An arginine juts from a short, leucine-rich helix near the start of the target, UPF0434 protein Lcho_2556 from Leptothrix cholodnii. That helix and a largely hydrophobic loop face helices 2 and 3 of a 94-residue minibinder. Every structure and binding outcome here is a computed prediction, and none comes from an assay.

Target sequence: MDTRLMDLLVCPLCKGPLAHDHATHELVCKADRLAFPIRDGIAVMLESQARSIDQPAAESAPADLSS

Starting binder: SMILNMILKMLEKIVKEALRNDDPPEMLQRFIRVQNMFLEILMRMVRTLRRMGRSGEAMRAMREIERETRRMKRMARRFFRLMLRKLKEQQHNQ

A model of the two together, with the target as the first chain:
Amino acid sequence: MDTRLMDLLVCPLCKGPLAHDHATHELVCKADRLAFPIRDGIAVMLESQARSIDQPAAESAPADLSS
Amino acid sequence: SMILNMILKMLEKIVKEALRNDDPPEMLQRFIRVQNMFLEILMRMVRTLRRMGRSGEAMRAMREIERETRRMKRMARRFFRLMLRKLKEQQHNQ
Repeated sequence: MDTRLMDLLVCPLCKGPLAHDHATHELVCKADRLAFPIRDGIAVMLESQARSIDQPAAESAPADLSS
Repeated sequence: SMILNMILKMLEKIVKEALRNDDPPEMLQRFIRVQNMFLEILMRMVRTLRRMGRSGEAMRAMREIERETRRMKRMARRFFRLMLRKLKEQQHNQ
């Protein structure tokens, strides 16, 4: 997904801004302290799939939605 | 899968509406919300099929889900290109 489109996305919980972290492939909401994964070029903006910012991301994790 | 196909039809409706709508932020949020509904249901279906093991029925269902997922991804690429085109048009029209 193009970065210009990512700039249009807002947090699904608070509607606040998201920061794109290229190293972890995530969209980060600092207000809610959640990182939403980008898997297979898909922004997975579900609270149930979000990582708490206080937990490390998997460094080698391309998004894997296969089962 | 009937449920995933219903969601694909919802996505297609959003893409068609986006052809006539000049609010890319709104259209993008709507598409992503419905795409995430697809993903949530997909993950639930895959979990269920894994519990069924490698039966012929489970394998056939898994292949159908893979086809539906590829269709969703193709539609998403088409939609994102449309959103980028509209953003570029808005920059020219000032």

Each variant mutates the running best binder, which at first is the starting design.

## Variant 1: Q29N

Binder Gln29, on helix 2, hydrogen-bonds to the backbone of target Leu8. What is Q29N likely to do to binding?

It is predicted to enhance it, and this variant becomes the running best. Asn29 keeps that bond, adds one to the backbone of target Val10 and rests against Leu9. The shorter side chain probably fits this stretch more snugly.

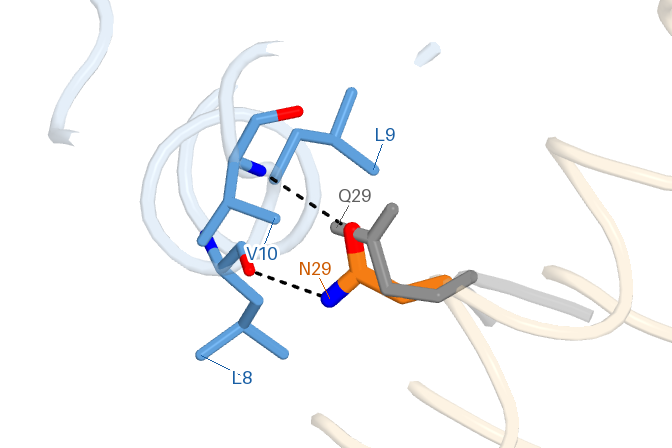
Q29N beside target Leu8, Leu9 and Val10, with the old side chain gray, the new one orange and target residues blue. Here and below, any dashes link polar atoms that lie close in one sampled model; the text follows the consensus of the predictions, so the two can differ.

## Variant 2: L84Y

On helix 3, binder Leu84 lies against target Asp2, Arg4 and Leu5. Does L84Y improve binding, or is it a liability?

It is a large predicted liability, so leucine stays. Tyr84 touches target Asp2 and hydrogen-bonds to Arg4 but leaves Leu5, while binder Lys73 loses target Asp40 and Ile42. The bulky ring may shift helix 3.

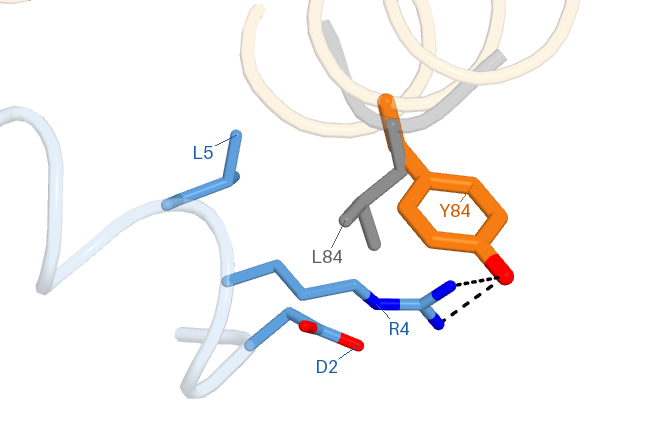
L84Y with target Asp2, Arg4 and Leu5.

## Variant 3: N36Y

Binder Asn36, on helix 2, hydrogen-bonds to the backbone of target Ala43 and Met45 and touches Met45 and Leu46. Does N36Y reduce the binder's affinity?

Yes, predicted affinity falls sharply, and the mutation is dropped. No reliable bound arrangement emerges. Tyrosine is probably too large to stand in for a small amide so near the target's backbone.

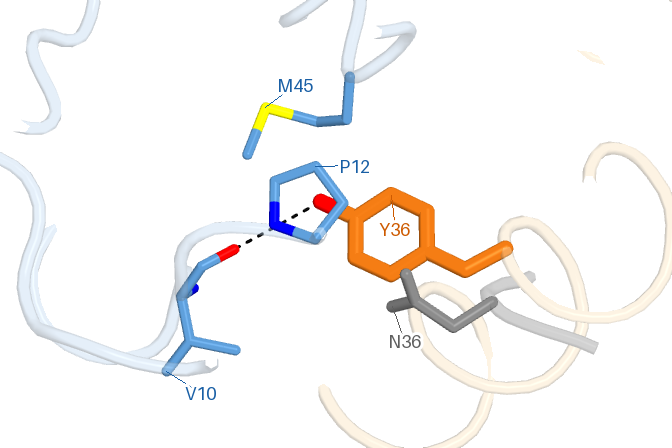
N36Y with target Val10, Pro12 and Met45, the old binder overlaid on the new pose.

## Variant 4: M43S

Further along helix 2, binder Met43 leans on target Gln49. Is M43S a gain or a loss for binding?

Seemingly a heavy loss, as modelled, so methionine remains. Ser43 makes no lasting target contact. Other contacts rearrange, with binder Ile32 trading target Leu9 and Met45 for Met1, and binder Asn36 losing its bond to Met45. Methionine's reach may help keep the helix seated.

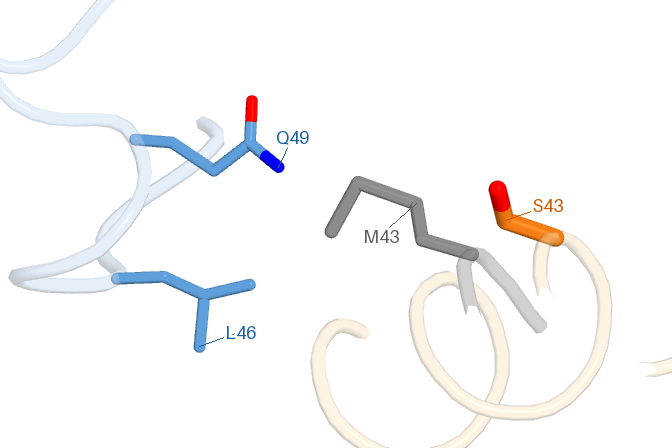
M43S with target Leu46 and Gln49.

## Variant 5: L28N

Binder Leu28, on helix 2, nestles among target Leu5, Leu8 and Leu9. Is L28N a favourable change for binding?

No, it is predicted to be highly unfavourable and is set aside. The binder can no longer be placed with confidence. A polar amide among leucines would likely give up water without finding hydrogen-bond partners in return.

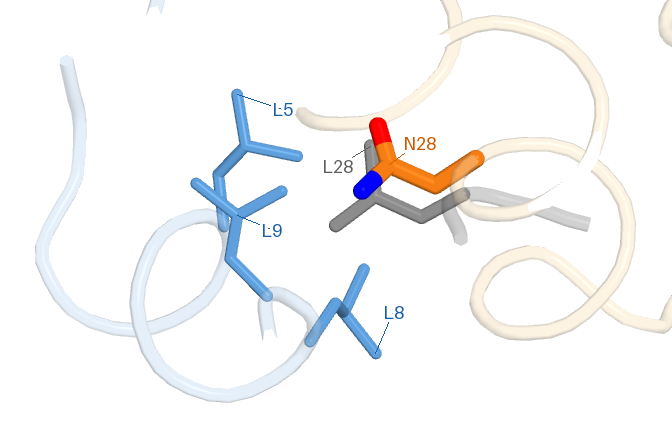
L28N with target Leu5, Leu8 and Leu9.

## Variant 6: P24V

Binder Pro24, near the start of helix 2, only grazes target Leu8. How would you characterise the binding outcome of P24V?

Predicted binding improves, and Val24 joins the running best. Valine also just brushes target Leu8, so the contacts do not explain the gain.

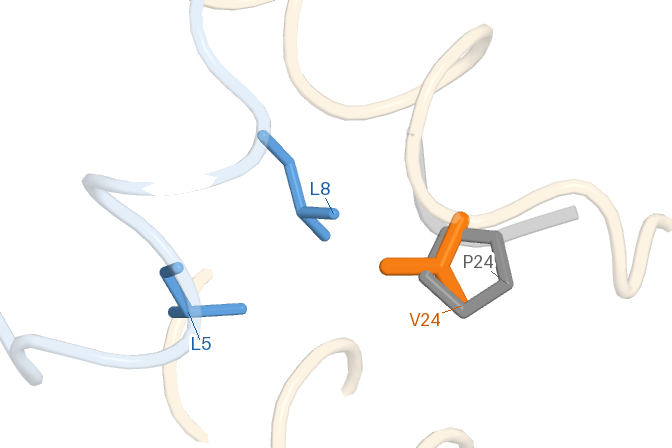
P24V with target Leu5 and Leu8.

## Variant 7: N36W

Binder Asn36 bonds to the backbone of target Ala43 and Met45 and now lies against Val44, Met45 and Leu46. What is N36W likely to do to binding?

It is expected to diminish it greatly, so asparagine stays. The modelled complex is too uncertain to read contacts from. Like tyrosine, tryptophan probably crowds the loop and cannot reproduce the amide's hydrogen bonds.

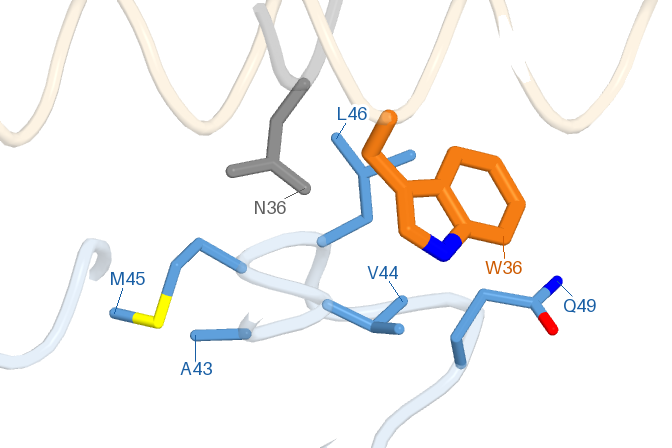
N36W with target Ala43, Val44, Met45, Leu46 and Gln49.

## Variant 8: L84Q

In the running best, binder Leu84 touches target Asp2 and Arg4. Does L84Q help binding, or is it a liability?

It is a predicted liability and is not kept. Gln84 contacts target Asp2 and Leu5, and binder Leu39 and Leu42 pick up Leu65 in the target's tail. These contacts do not readily explain the decline, though the position may prefer a nonpolar side chain.

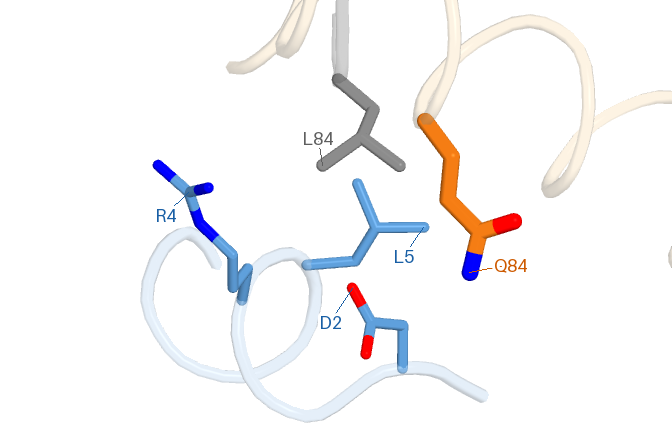
L84Q with target Asp2, Arg4 and Leu5.

## Variant 9: N36L, L84M and L87R

Binder Asn36 holds the target loop from Ala43 to Leu46, binder Leu84 meets target Asp2 and Arg4, and binder Leu87, on helix 3, meets target Arg4 and Leu8. Do N36L, L84M and L87R together reduce affinity?

Yes, computed affinity drops steeply, and the running best stands. No dependable pose is found. Leucine cannot make the amide's bonds, and the new arginine could repel target Arg4, but the blame cannot be assigned to one mutation.

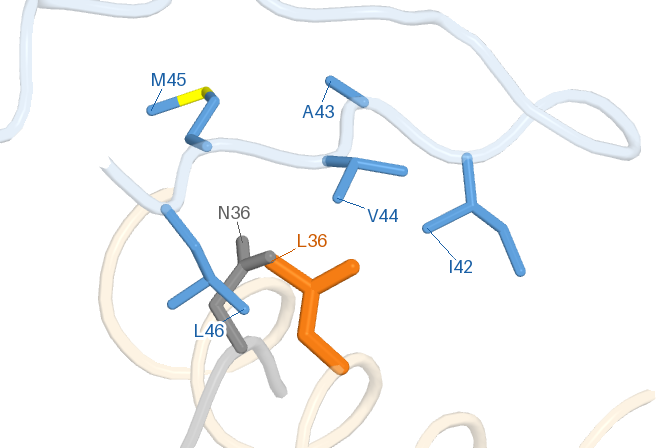
N36L with target Ile42, Ala43, Val44, Met45 and Leu46.

## Variant 10: F80D

Binder Phe80, on helix 3, covers target Met1 and Leu5. Would you call F80D a gain or a loss?

Seemingly a slight gain in predicted binding, and it is carried forward. Asp80 still touches target Leu5, while binder Ile32 picks up target Met1. Removing the ring may let that methionine settle differently, though so small a change supports little interpretation.

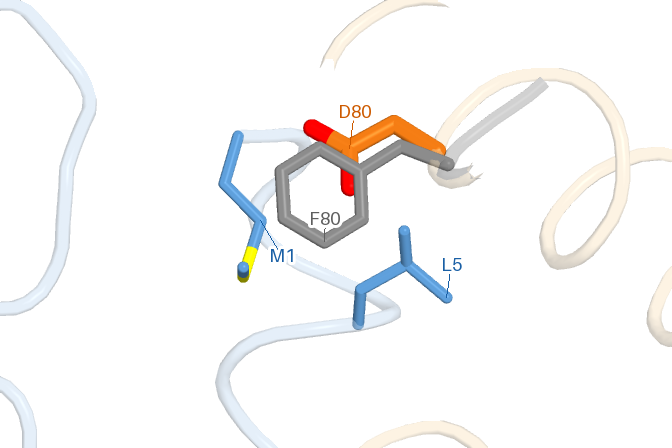
F80D with target Met1 and Leu5.

## Variant 11: I32V, D80Y and K88E

Binder Ile32, on helix 2, contacts target Met1, Leu9 and Met45. On helix 3, binder Asp80 touches target Leu5, and binder Lys88 sits near the similarly charged target Arg4. Are I32V, D80Y and K88E together favourable?

They are predicted to be neutral, and the set is not adopted. Val32 keeps target Leu9 and Met45, Tyr80 touches target Met1, and Glu88 forms a salt bridge with target Arg4. Binder Glu40 loses target Leu46. Gains and losses may cancel, or each may be small.

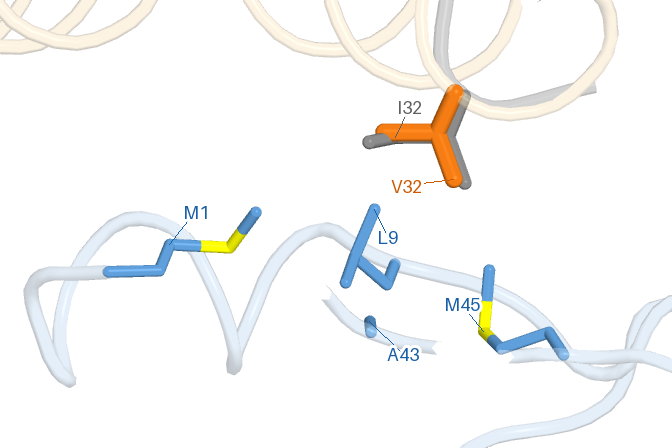
I32V with target Met1, Leu9, Ala43 and Met45.

## Variant 12: I32M

Binder Ile32 still sits among target Met1, Leu9 and Met45. How would you describe the outcome of I32M?

Modelled binding is impaired, so isoleucine stays. Met32 reaches the same partners, but binder Asn29 loses target Leu9 and binder Asn36 loses its bond to target Ala43. The longer side chain may unsettle its neighbours on the helix.

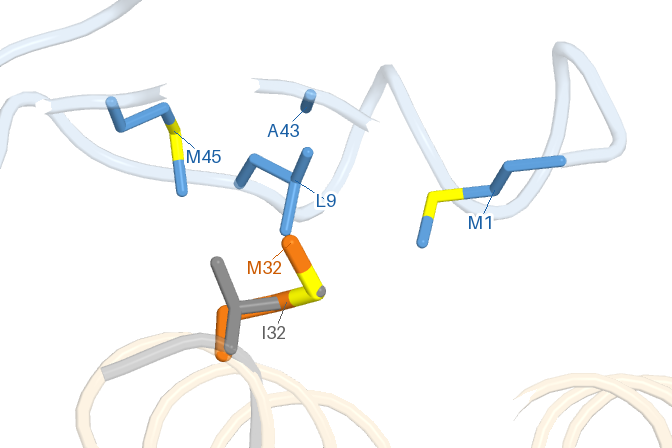
I32M with target Met1, Leu9, Ala43 and Met45.

## Variant 13: Q91E

Binder Gln91, near the end of helix 3, has no consistent partner on the target. What is Q91E likely to do to binding?

Likely nothing, by the prediction, and the running best is unchanged. Glu91 forms a salt bridge with target Arg4, while other contacts come and go. An ion pair at a helix end, probably exposed to water, may be worth little.

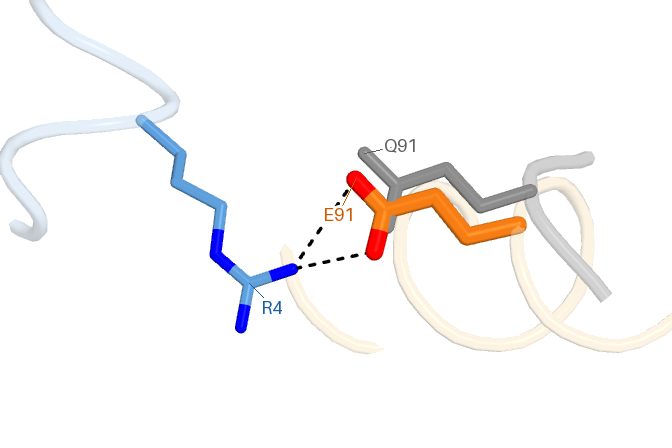
Q91E with target Arg4.

## Variant 14: N29F, Q35F and E40W

Along helix 2, binder Asn29 bonds to the backbone of target Leu8 and Val10, binder Gln35 skims target Ile42, and binder Glu40 rests on target Leu46. Do N29F, Q35F and E40W improve binding, or are they a liability?

They are a severe predicted liability and are discarded. The binder's placement becomes uncertain. Three new aromatic side chains may overcrowd this face of the helix, though their effects cannot be separated.

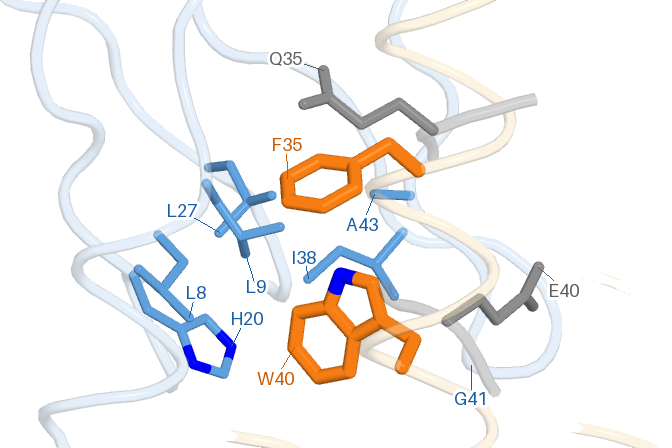
E40W and Q35F with target residues including Leu8, Leu9, Ile38 and Ala43, the old binder overlaid on the new pose.

## Variant 15: L87M

Binder Leu87 lies against target Arg4 and Leu8. Does L87M reduce affinity?

No, predicted affinity stays about as it is, and leucine is retained. Met87 keeps target Leu8 but not Arg4. Either hydrophobic side chain seems adequate to cover that leucine.

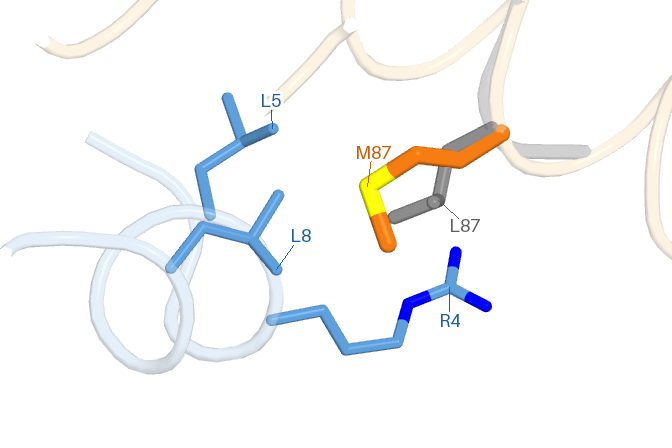
L87M with target Arg4, Leu5 and Leu8.

## Variant 16: N29M

Binder Asn29 touches target Leu9 and bonds to the backbone on either side of it. Is N29M a gain or a loss?

Seemingly a wash in the prediction, so asparagine stays. Met29 gives up the hydrogen bonds and presses against target Leu9, Val10 and Met45, with some rearrangement nearby. Hydrophobic contact plausibly makes up for the lost polar bonds.

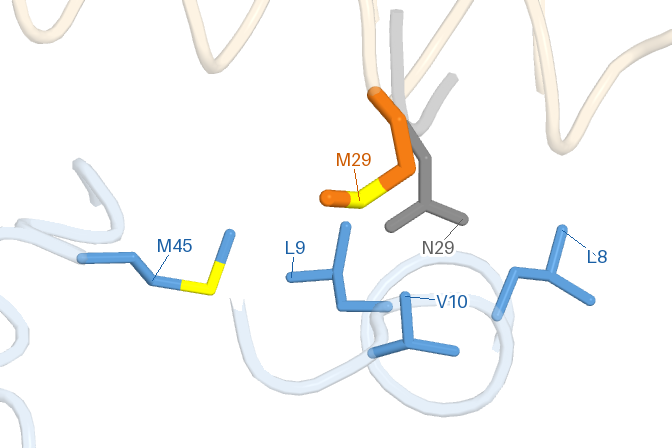
N29M with target Leu8, Leu9, Val10 and Met45.

## Variant 17: K88Y

Binder Lys88 holds its positive charge close to target Arg4. Is K88Y a favourable change?

It is computed to be neither favourable nor harmful, and is not kept. Tyr88 removes the like-charge pairing but finds no stable target contact. Relieving that repulsion alone apparently achieves little.

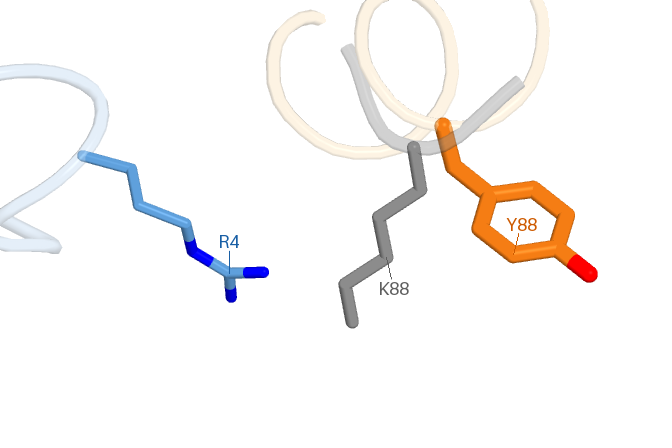
K88Y with target Arg4.

## Variant 18: P25K, I32V and K88D

Binder Pro25, on helix 2, touches target Leu8, binder Ile32 meets target Met1, Leu9 and Met45, and binder Lys88 remains near target Arg4. How would you characterise P25K, I32V and K88D together?

Predicted binding improves, and all three enter the running best. Lys25 keeps target Leu8, Val32 keeps target Leu9 and Met45, and Asp88 forms a salt bridge with target Arg4. Binder Val24 settles onto target Leu8, and binder Asn36 onto target Val44. Charge pairing and closer seating may both help, but no mutation earns sole credit, especially as Val32 and a similar bridge also appear in the neutral variant 11.

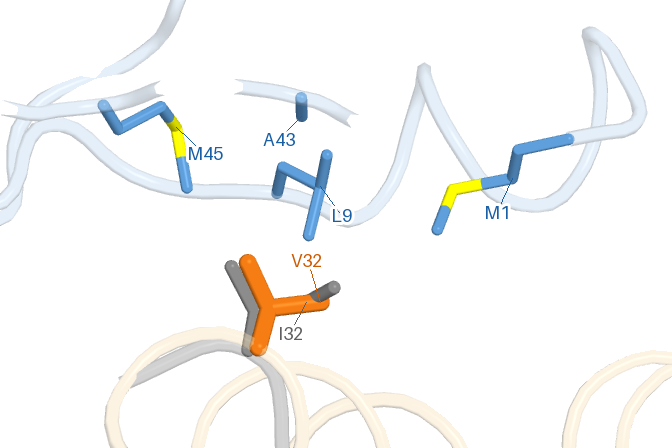
I32V with target Met1, Leu9, Ala43 and Met45.

## What this target wants

Variant 18 is the best design overall, with far better predicted binding than the start. It carries P24V, P25K, Q29N, I32V, F80D and K88D.

Final binder: SMILNMILKMLEKIVKEALRNDDVKEMLNRFVRVQNMFLEILMRMVRTLRRMGRSGEAMRAMREIERETRRMKRMARRFDRLMLRKLDEQQHNQ

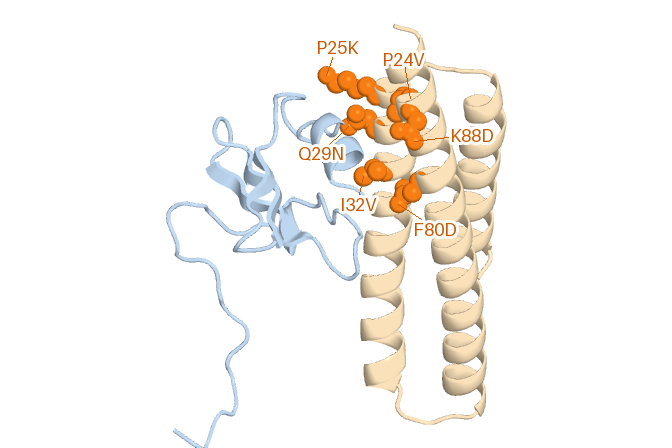
The whole final complex, with the target pale blue, the binder pale orange and side chains that differ from the start as orange spheres.

The predictions favour a helix 2 that combines hydrophobic packing with hydrogen bonds to the target's backbone. Binder Leu28 fills the target's leucine cluster, binder Asn36 bonds to target Ala43 and Met45, and binder Met43 reaches target Gln49. At binder position 29, asparagine outperforms glutamine, and methionine does about as well as asparagine. Position 32 suits a compact, branched side chain, and position 24 prefers valine to proline for reasons the contacts leave open.

On binder helix 3, the predictions favour leucine at 84 and accept leucine or methionine at 87, while position 80 needs no aromatic ring. In the best design, binder Lys73 and Asp88 pair with target Asp40 and Arg4 respectively, although a bridge to Arg4 from position 91 brings no predicted gain.

The changes to avoid, by these predictions, are aromatic bulk at binder position 36, a polar amide at 28, a short polar side chain at 43, methionine at 32, tyrosine or glutamine at 84, and rings at 29, 35 and 40 together.